The target was a flavodoxin from Eubacteriales, a member of a family of small electron-transfer proteins. The site combined a largely hydrophobic helical surface with neighbouring loops rich in glycine, serine and alanine, bordered by several basic side chains.

Target sequence: MKPVVLYASRYGHTQRYAQWLGESLGCPVWNVKGLSPASLASYDTIVLGGSLYAGCMGGLSFLTRHAKAQKWVLFTCGAADPALEVIRQNIRDNVEKALPENRRDTPLFFLRGGLDYSRLSPLHRLIMWAFHQAILKKKDLTEVDRQILNTYGKTLDFTRRETLQPIVDFLQKA

The binder was a 65-residue minibinder with three helices and an aspartate-rich loop between the second and third.

Starting sequence: QFSIADLTPKQILRVATKFANSARAPANFLSSLSADDDDDDDEDAKEGEKRFNEAFKKAYEKINQ

All the structures and binding effects described here were computed, and none was measured in an experiment.

In the starting model, binder helix 1 lay along target L126, I127, A130 and F131, and helix 2 brought F29 and L33 against target M128 and its neighbours. Binder D36 and D44 hydrogen-bonded to the target backbone at H13 and T14 and at G59 to S61, respectively. The rest of helix 3 ran past target Y53 and C56 to I127.

## Design 1: L30->I/E49->I

Binder L30, in helix 2, rested against target A80 and I148, while E49, in helix 3, had no steady partner. L30->I/E49->I had no appreciable effect on predicted binding, and the starting design remained the running best. I30 kept target I148 but lost A80, and I49 found no lasting contact. The contact with A80 seemed to matter little in this setting.

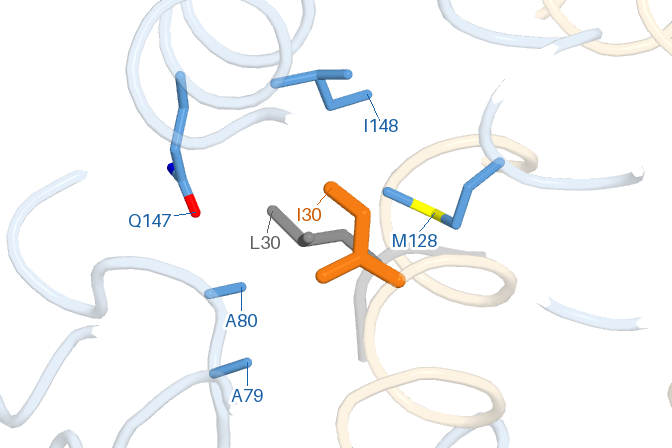
L30->I beside target A79, A80 and I148, with the old side chain in gray, the new one in orange and target residues in blue. These views use one predicted model apiece and draw its polar contacts as dashes; the text goes by what most predictions agree on, which may be fewer bonds.

## Design 2: E43->T

At the start of helix 3, binder E43 lay against target S61 and formed a salt bridge with target R65. With E43->T in place, the binder was predicted to roughly match the running best, and the change was dropped. Threonine lost the bridge and only grazed S61. Exposed ion pairs often yield little because water solvates both partners well, which may have been the case here.

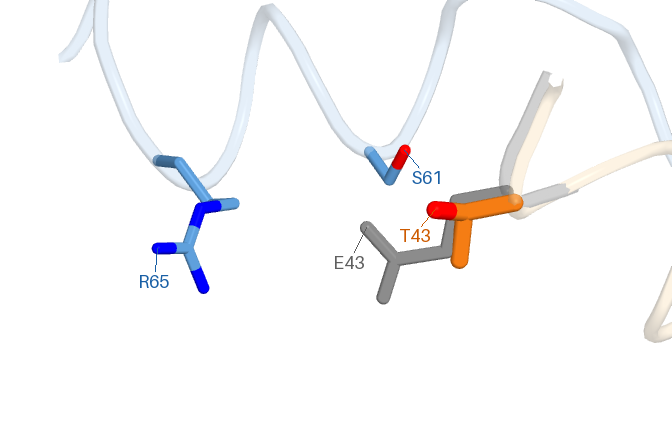
E43->T with target S61 and R65.

## Design 3: F56->Q

This design examined F56->Q, at a helix 3 position whose ring leaned on target I127. Predicted binding was diminished, so phenylalanine stayed. Q56 made no steady contact with the target, although binder F52 picked up target H124. A polar amide was probably a poor substitute for an aromatic ring beside the aliphatic I127.

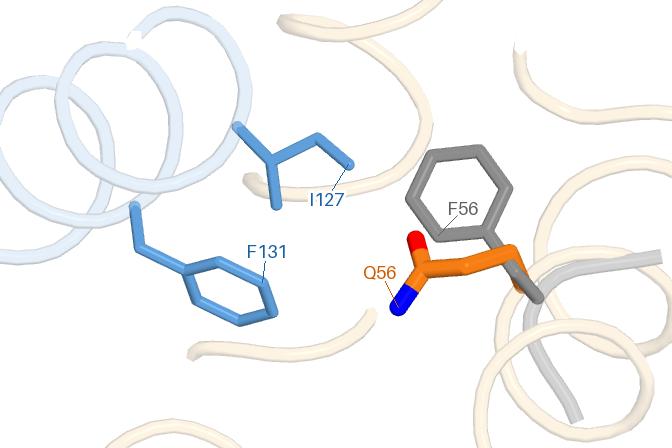
F56->Q with target I127 and F131.

## Design 4: A27->K/R51->Y

Binder A27, in helix 2, touched target V144, and R51, in helix 3, lay against target C56. With A27->K/R51->Y, the binder was predicted to hold the target far less firmly, and both changes were discarded. The binder could no longer be placed reliably, leaving no new contacts to interpret. A charge next to the hydrophobic V144 could have been costly, but the tyrosine could equally have been responsible.

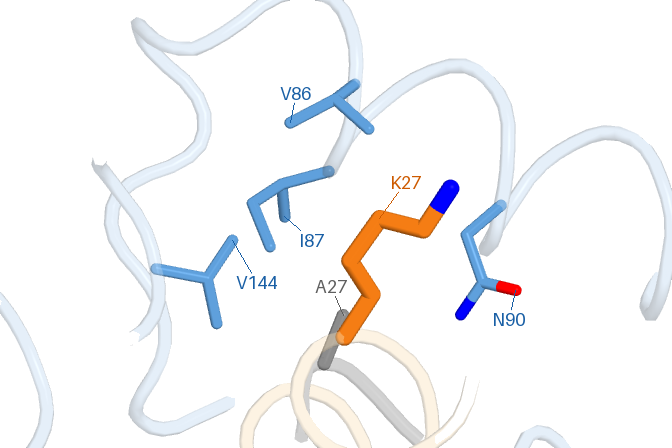
A27->K with target V86, I87, N90 and V144.

## Design 5: I4->L/T17->D

Binder I4, in the N-terminal loop, touched target L123 and I127, while T17, in helix 1, met target A134. I4->L/T17->D left predicted binding about the same and was not kept. L4 retained only L123, and D17 formed a salt bridge with target K137. Elsewhere, binder L13 gained target W129 and Q133, while binder D39 stopped packing against target R10. These gains and losses may have cancelled, or each may have been small.

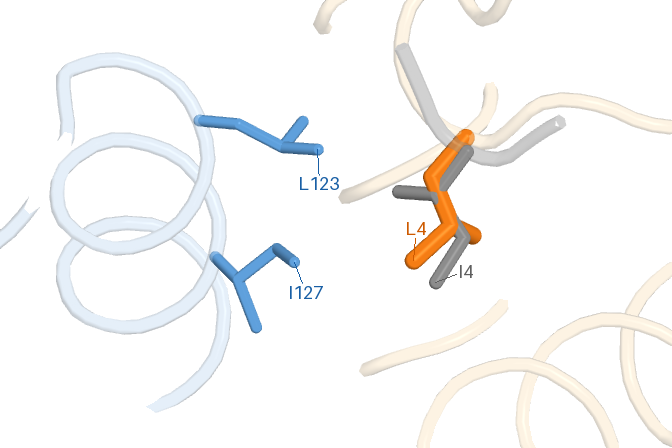
I4->L with target L123 and I127.

## Design 6: A45->I

Binder A45, in helix 3, offered only a methyl group to target Y53. With A45->I in place, the binder outperformed the running best in the prediction and replaced it. Isoleucine reached both Y53 and G58 of the target. Binder S32 and E49 also settled against Y53, and binder L13 gained target W129. The larger hydrophobic side chain probably filled spare room beside the tyrosine and helped seat the binder around that loop.

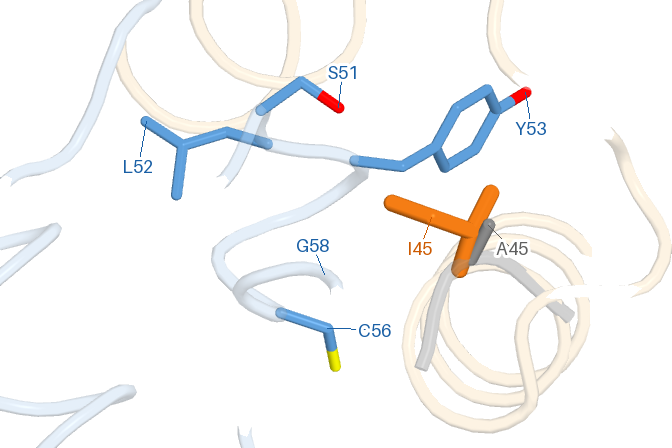
A45->I with target Y53, C56 and G58.

## Design 7: I4->V/D39->N

Here I4->V/D39->N was examined. Binder I4 touched target L123 and I127, and D39, in the acidic loop, lay against target R10. Modelled binding was diminished, and the pair was set aside. V4 kept only L123, while N39 left R10 and merely brushed target A8, S9 and S51. Removing a negative charge near an arginine was a plausible cause, though this design alone could not separate the two changes.

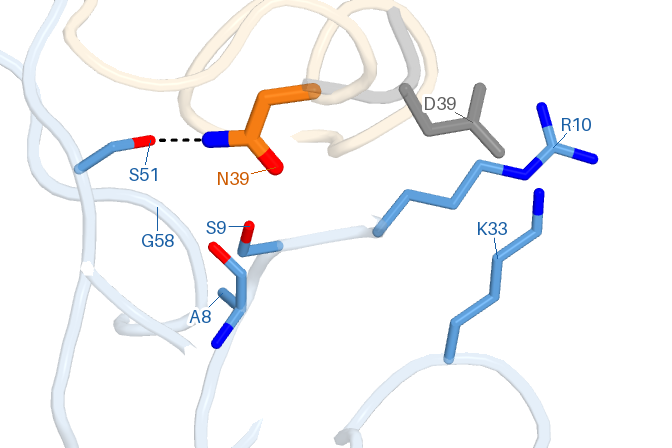
D39->N with target A8, S9, R10 and S51.

## Design 8: G48->W

Binder G48, in helix 3, sat just within reach of target Y53, A54 and C56. With G48->W, the modelled binder held the target far less firmly, so glycine was retained. The indole did pack against target Y53, A54 and H124, and binder A20 and L33 gained target F131 and Y117, respectively. However, binder I4, L13 and A16 lost their respective contacts with target I127, W129 and F131. There was probably too little room for the ring without disturbing the fit along helix 1.

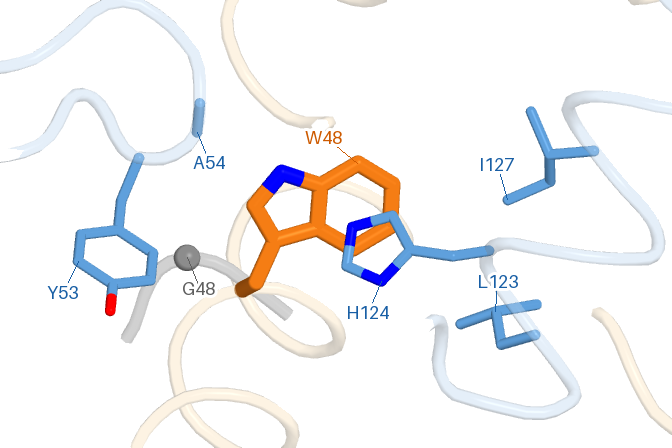
G48->W with target Y53, A54 and H124, the old binder superimposed on the new pose.

## Design 9: G48->P/E49->Q

Binder G48 skimmed the target loop from Y53 to C56, and its neighbour E49 now rested on Y53. G48->P/E49->Q greatly weakened predicted binding and was discarded. P48 met target C56, and Q49 stayed on Y53. Binder D39, D42 and E47 lost their packing with target R10, G58 and C56, respectively, although binder A20 gained target F131 and binder E43 hydrogen-bonded to target S61. Proline may have distorted helix 3 or, like tryptophan, crowded a close approach, but a contribution from Q49 could not be excluded.

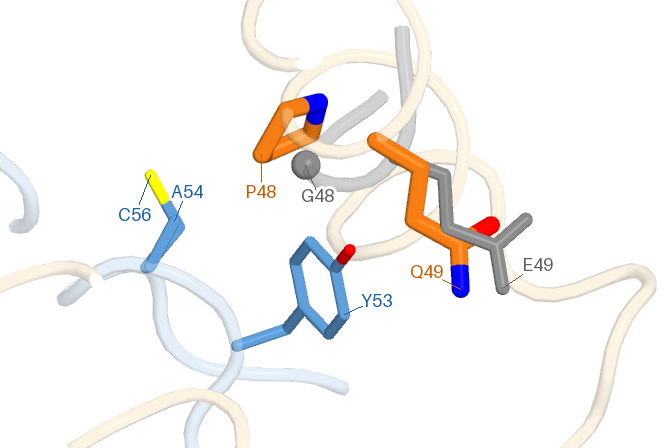
G48->P/E49->Q with target Y53, A54 and C56.

## Design 10: S31->N

Binder S31, in helix 2, made only glancing contact with target L52 to G55 and N90. With S31->N in place, the binder was predicted to outperform the running best, and the change was carried forward alongside I45. Asparagine nestled against target L52 and A80 and hydrogen-bonded to the backbone of target A79 and A80. Binder L30 also gained A79. The longer side chain apparently reached main-chain groups that serine could not, a useful way to grip a loop whose own side chains offer little.

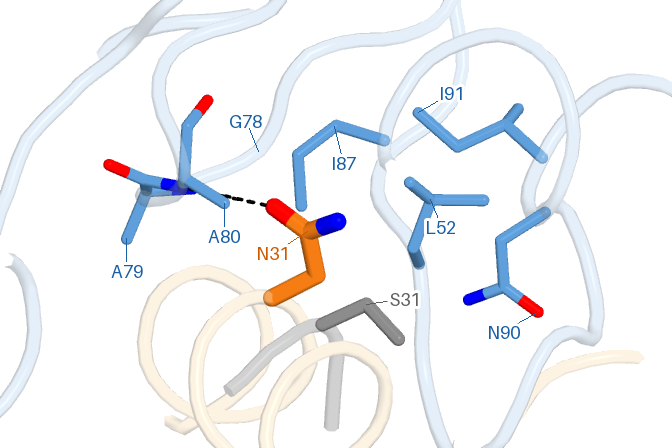
S31->N with target L52, A79 and A80.

## Design 11: P26->L/A27->I

This design examined P26->L/A27->I in helix 2, where P26 touched target F131 and A27 touched target V144. Computed binding was enhanced, and this became the running best. L26 spanned target F131, I135 and V144, while I27 reached target V86, I87 and N90 as well as V144. Binder N28 also came to rest on target A54. The larger aliphatic side chains probably filled the hydrophobic space between these target helices more completely, though neither could be credited alone.

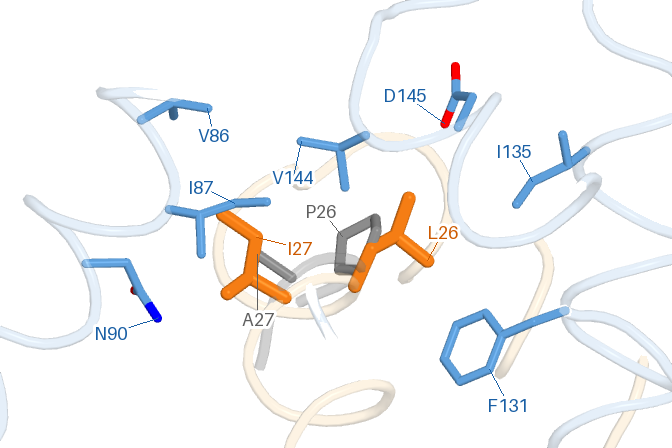
P26->L/A27->I with target V86, I87, N90, F131, I135 and V144.

## Design 12: F19->L

Binder F19, in helix 1, lay against target F131. With F19->L, the binder was predicted to hold the target more firmly, and leucine joined the running best. L19 kept the contact with F131, binder A20 now shared it, and binder F56 recovered a contact with target I127 that had lapsed. The smaller side chain may have let its neighbours settle closer to the target helix.

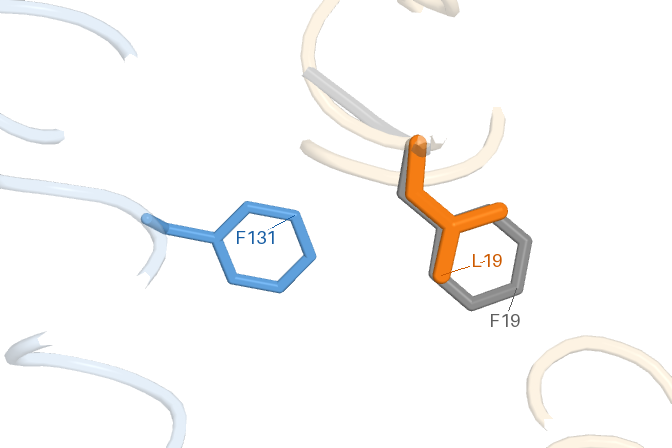
F19->L with target F131.

## Design 13: R24->K

Binder R24, in helix 2, had begun in a salt bridge with target D93 but now sat near the positive charge of target K97. R24->K made no real difference to predicted binding, and arginine stayed. Lysine was no longer close to K97 and only grazed target N90. Neither basic residue seemed to contribute much here, though the swap did not test removing the charge.

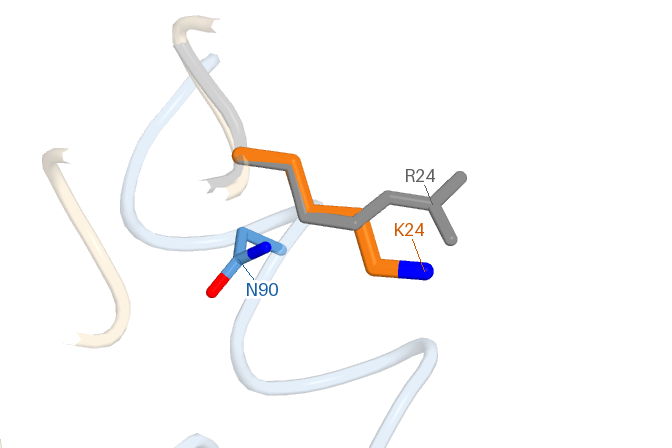
R24->K with target N90.

## Design 14: I4->V/A35->V

Binder I4 by now touched only target L123, and A35, in the loop after helix 2, lightly brushed target H13, G114 and D116. With I4->V/A35->V in place, the binder about matched the running best in the prediction, and neither change was kept. V4 preserved the L123 contact, while V35 skimmed target S51, L52 and Y53. Trading one marginal set of contacts for another apparently gained nothing.

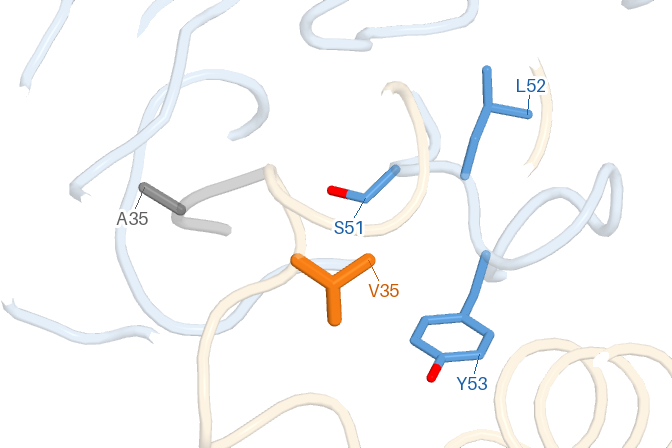
A35->V with target S51, L52 and Y53, the old binder superimposed on the new pose.

## Design 15: D40->F

Here D40->F was examined, at a position in the binder's acidic loop with no steady target partner. Predicted binding was essentially unaffected, and aspartate remained. Phenylalanine found no lasting contact either. The position probably faced solvent, where a hydrophobic ring had nothing to cover.

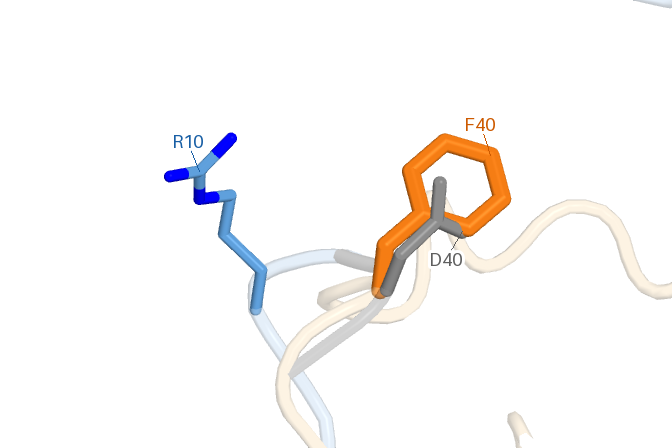
D40->F with target R10.

## Design 16: A35->V/E49->I

Binder A35 lay at the fringe of target H13, G114 and D116, and binder E49 rested on target Y53. With A35->V/E49->I, the modelled binder held the target about as firmly, so the running best stood. Both V35 and I49 packed against Y53. More hydrophobic material around this tyrosine thus seemed insufficient in itself, suggesting that the earlier gain from I45 depended on its particular fit.

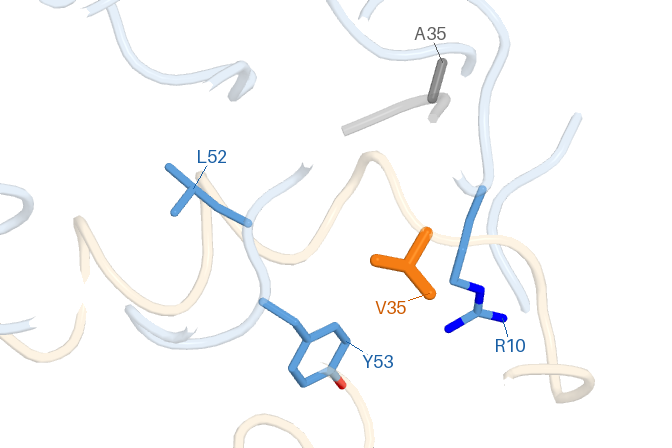
A35->V with target R10, L52 and Y53, the old binder superimposed on the new pose.

## Design 17: I4->V

Binder I4, resting on target L123, was now shortened on its own. I4->V had essentially no effect on computed binding and was not adopted. Valine still reached L123, as leucine had earlier, so any of these aliphatic residues seemed adequate. This pointed toward D39->N as the cause of the loss in design 7, with the caveat that I4 had then also touched target I127.

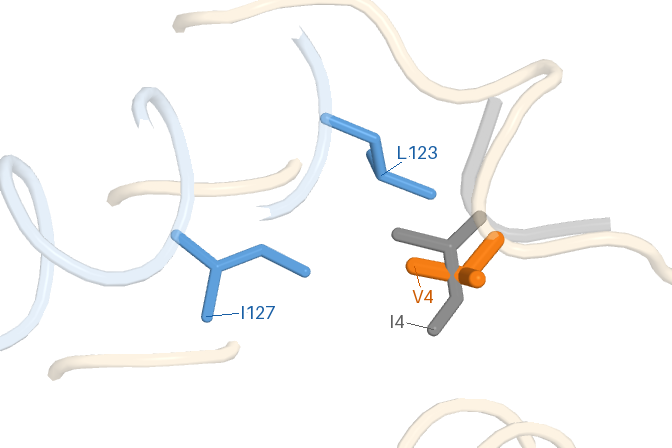
I4->V with target L123 and I127.

## Design 18: A35->V

Binder A35, loosely bordering target H13, G114 and D116, was likewise changed alone. With A35->V in place, the binder was predicted to be level with the running best, and alanine stayed. Valine made no steady target contact this time. Its surroundings differed in each design that carried it, which suggested a mobile stretch of loop with no defined pocket.

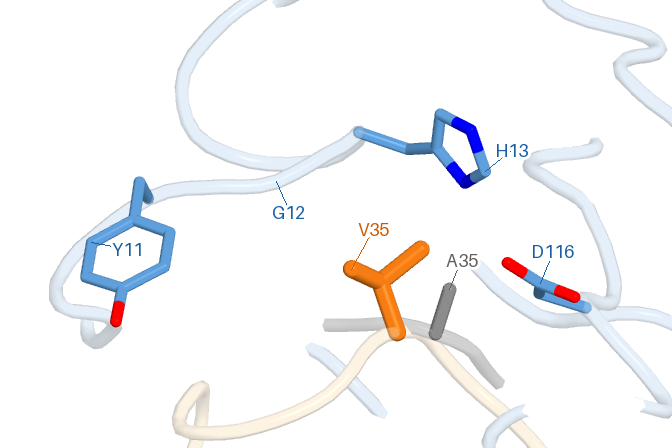
A35->V with target Y11, G12, H13 and D116.

## Design 19: D38->A

This design examined D38->A in the acidic loop, where the aspartate only grazed target R10 and R119. Predicted binding was little affected, and the change was not retained. A38 made a backbone hydrogen bond to R10, binder D36 packed against R119 and formed a salt bridge with it, and binder D37 hydrogen-bonded to the backbone of target H13. Meanwhile, binder L33 lost target H124. The loop seemed able to rearrange its polar contacts without net benefit.

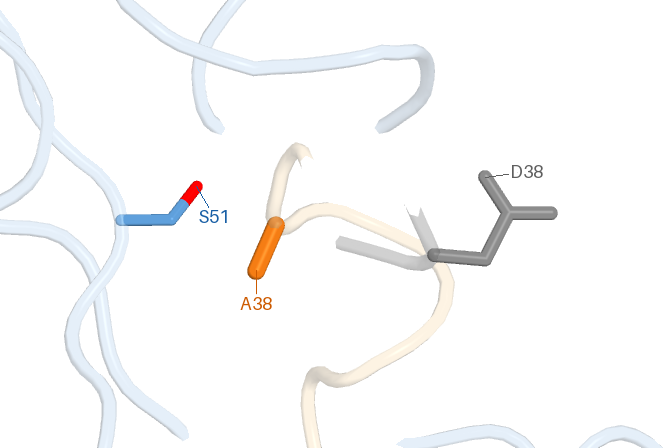
D38->A with target S51, the old binder superimposed on the new pose.

## The final design and what the target wanted

The best design overall was design 12, which carried F19->L/P26->L/A27->I/S31->N/A45->I. It was predicted to bind far better than the start, and its interface was modelled with confidence.

Final sequence: QFSIADLTPKQILRVATKLANSARALINFLNSLSADDDDDDDEDIKEGEKRFNEAFKKAYEKINQ

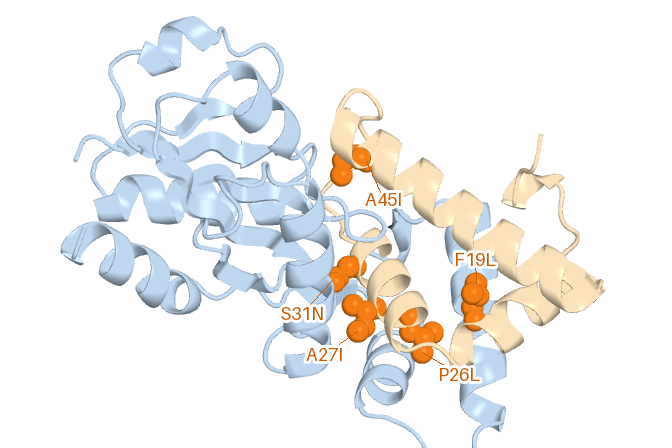
The whole final complex, with the target in pale blue, the binder in pale orange and the side chains that differ from the start as orange spheres.

The predictions favored well-fitted hydrophobic side chains against the target's helices. Binder L26 and I27, tested as a pair, covered the surface from target F131 and I135 across V144 to V86 and I87. At binder position 19, leucine suited target F131 better than phenylalanine, whereas at position 56 phenylalanine suited target I127 better than glutamine. Binder I12, L13, A16, F29, L33 and F52 also lined this face, but their importance was not tested.

At the target's loops, the predictions favored isoleucine at binder position 45, against target Y53 and G58, and asparagine at position 31, bonded to the backbone of target A79 and A80. Binder D36 and D44 were never varied, but hydrogen-bonded to the target backbone in both the starting and final models. Aspartate at binder position 39, near target R10, was probably worth keeping. The changes tried at binder positions 24, 35, 38, 40 and 43 made little predicted difference, even when new contacts appeared.

The predictions argued most strongly against tryptophan at binder position 48 and against the pairs G48->P/E49->Q and A27->K/R51->Y. They favored a binder that kept glycine where helix 3 passed close to the target's Y53 loop, offered hydrogen-bonding side chains to exposed backbone, and met the hydrophobic helices with nonpolar residues sized to the available space.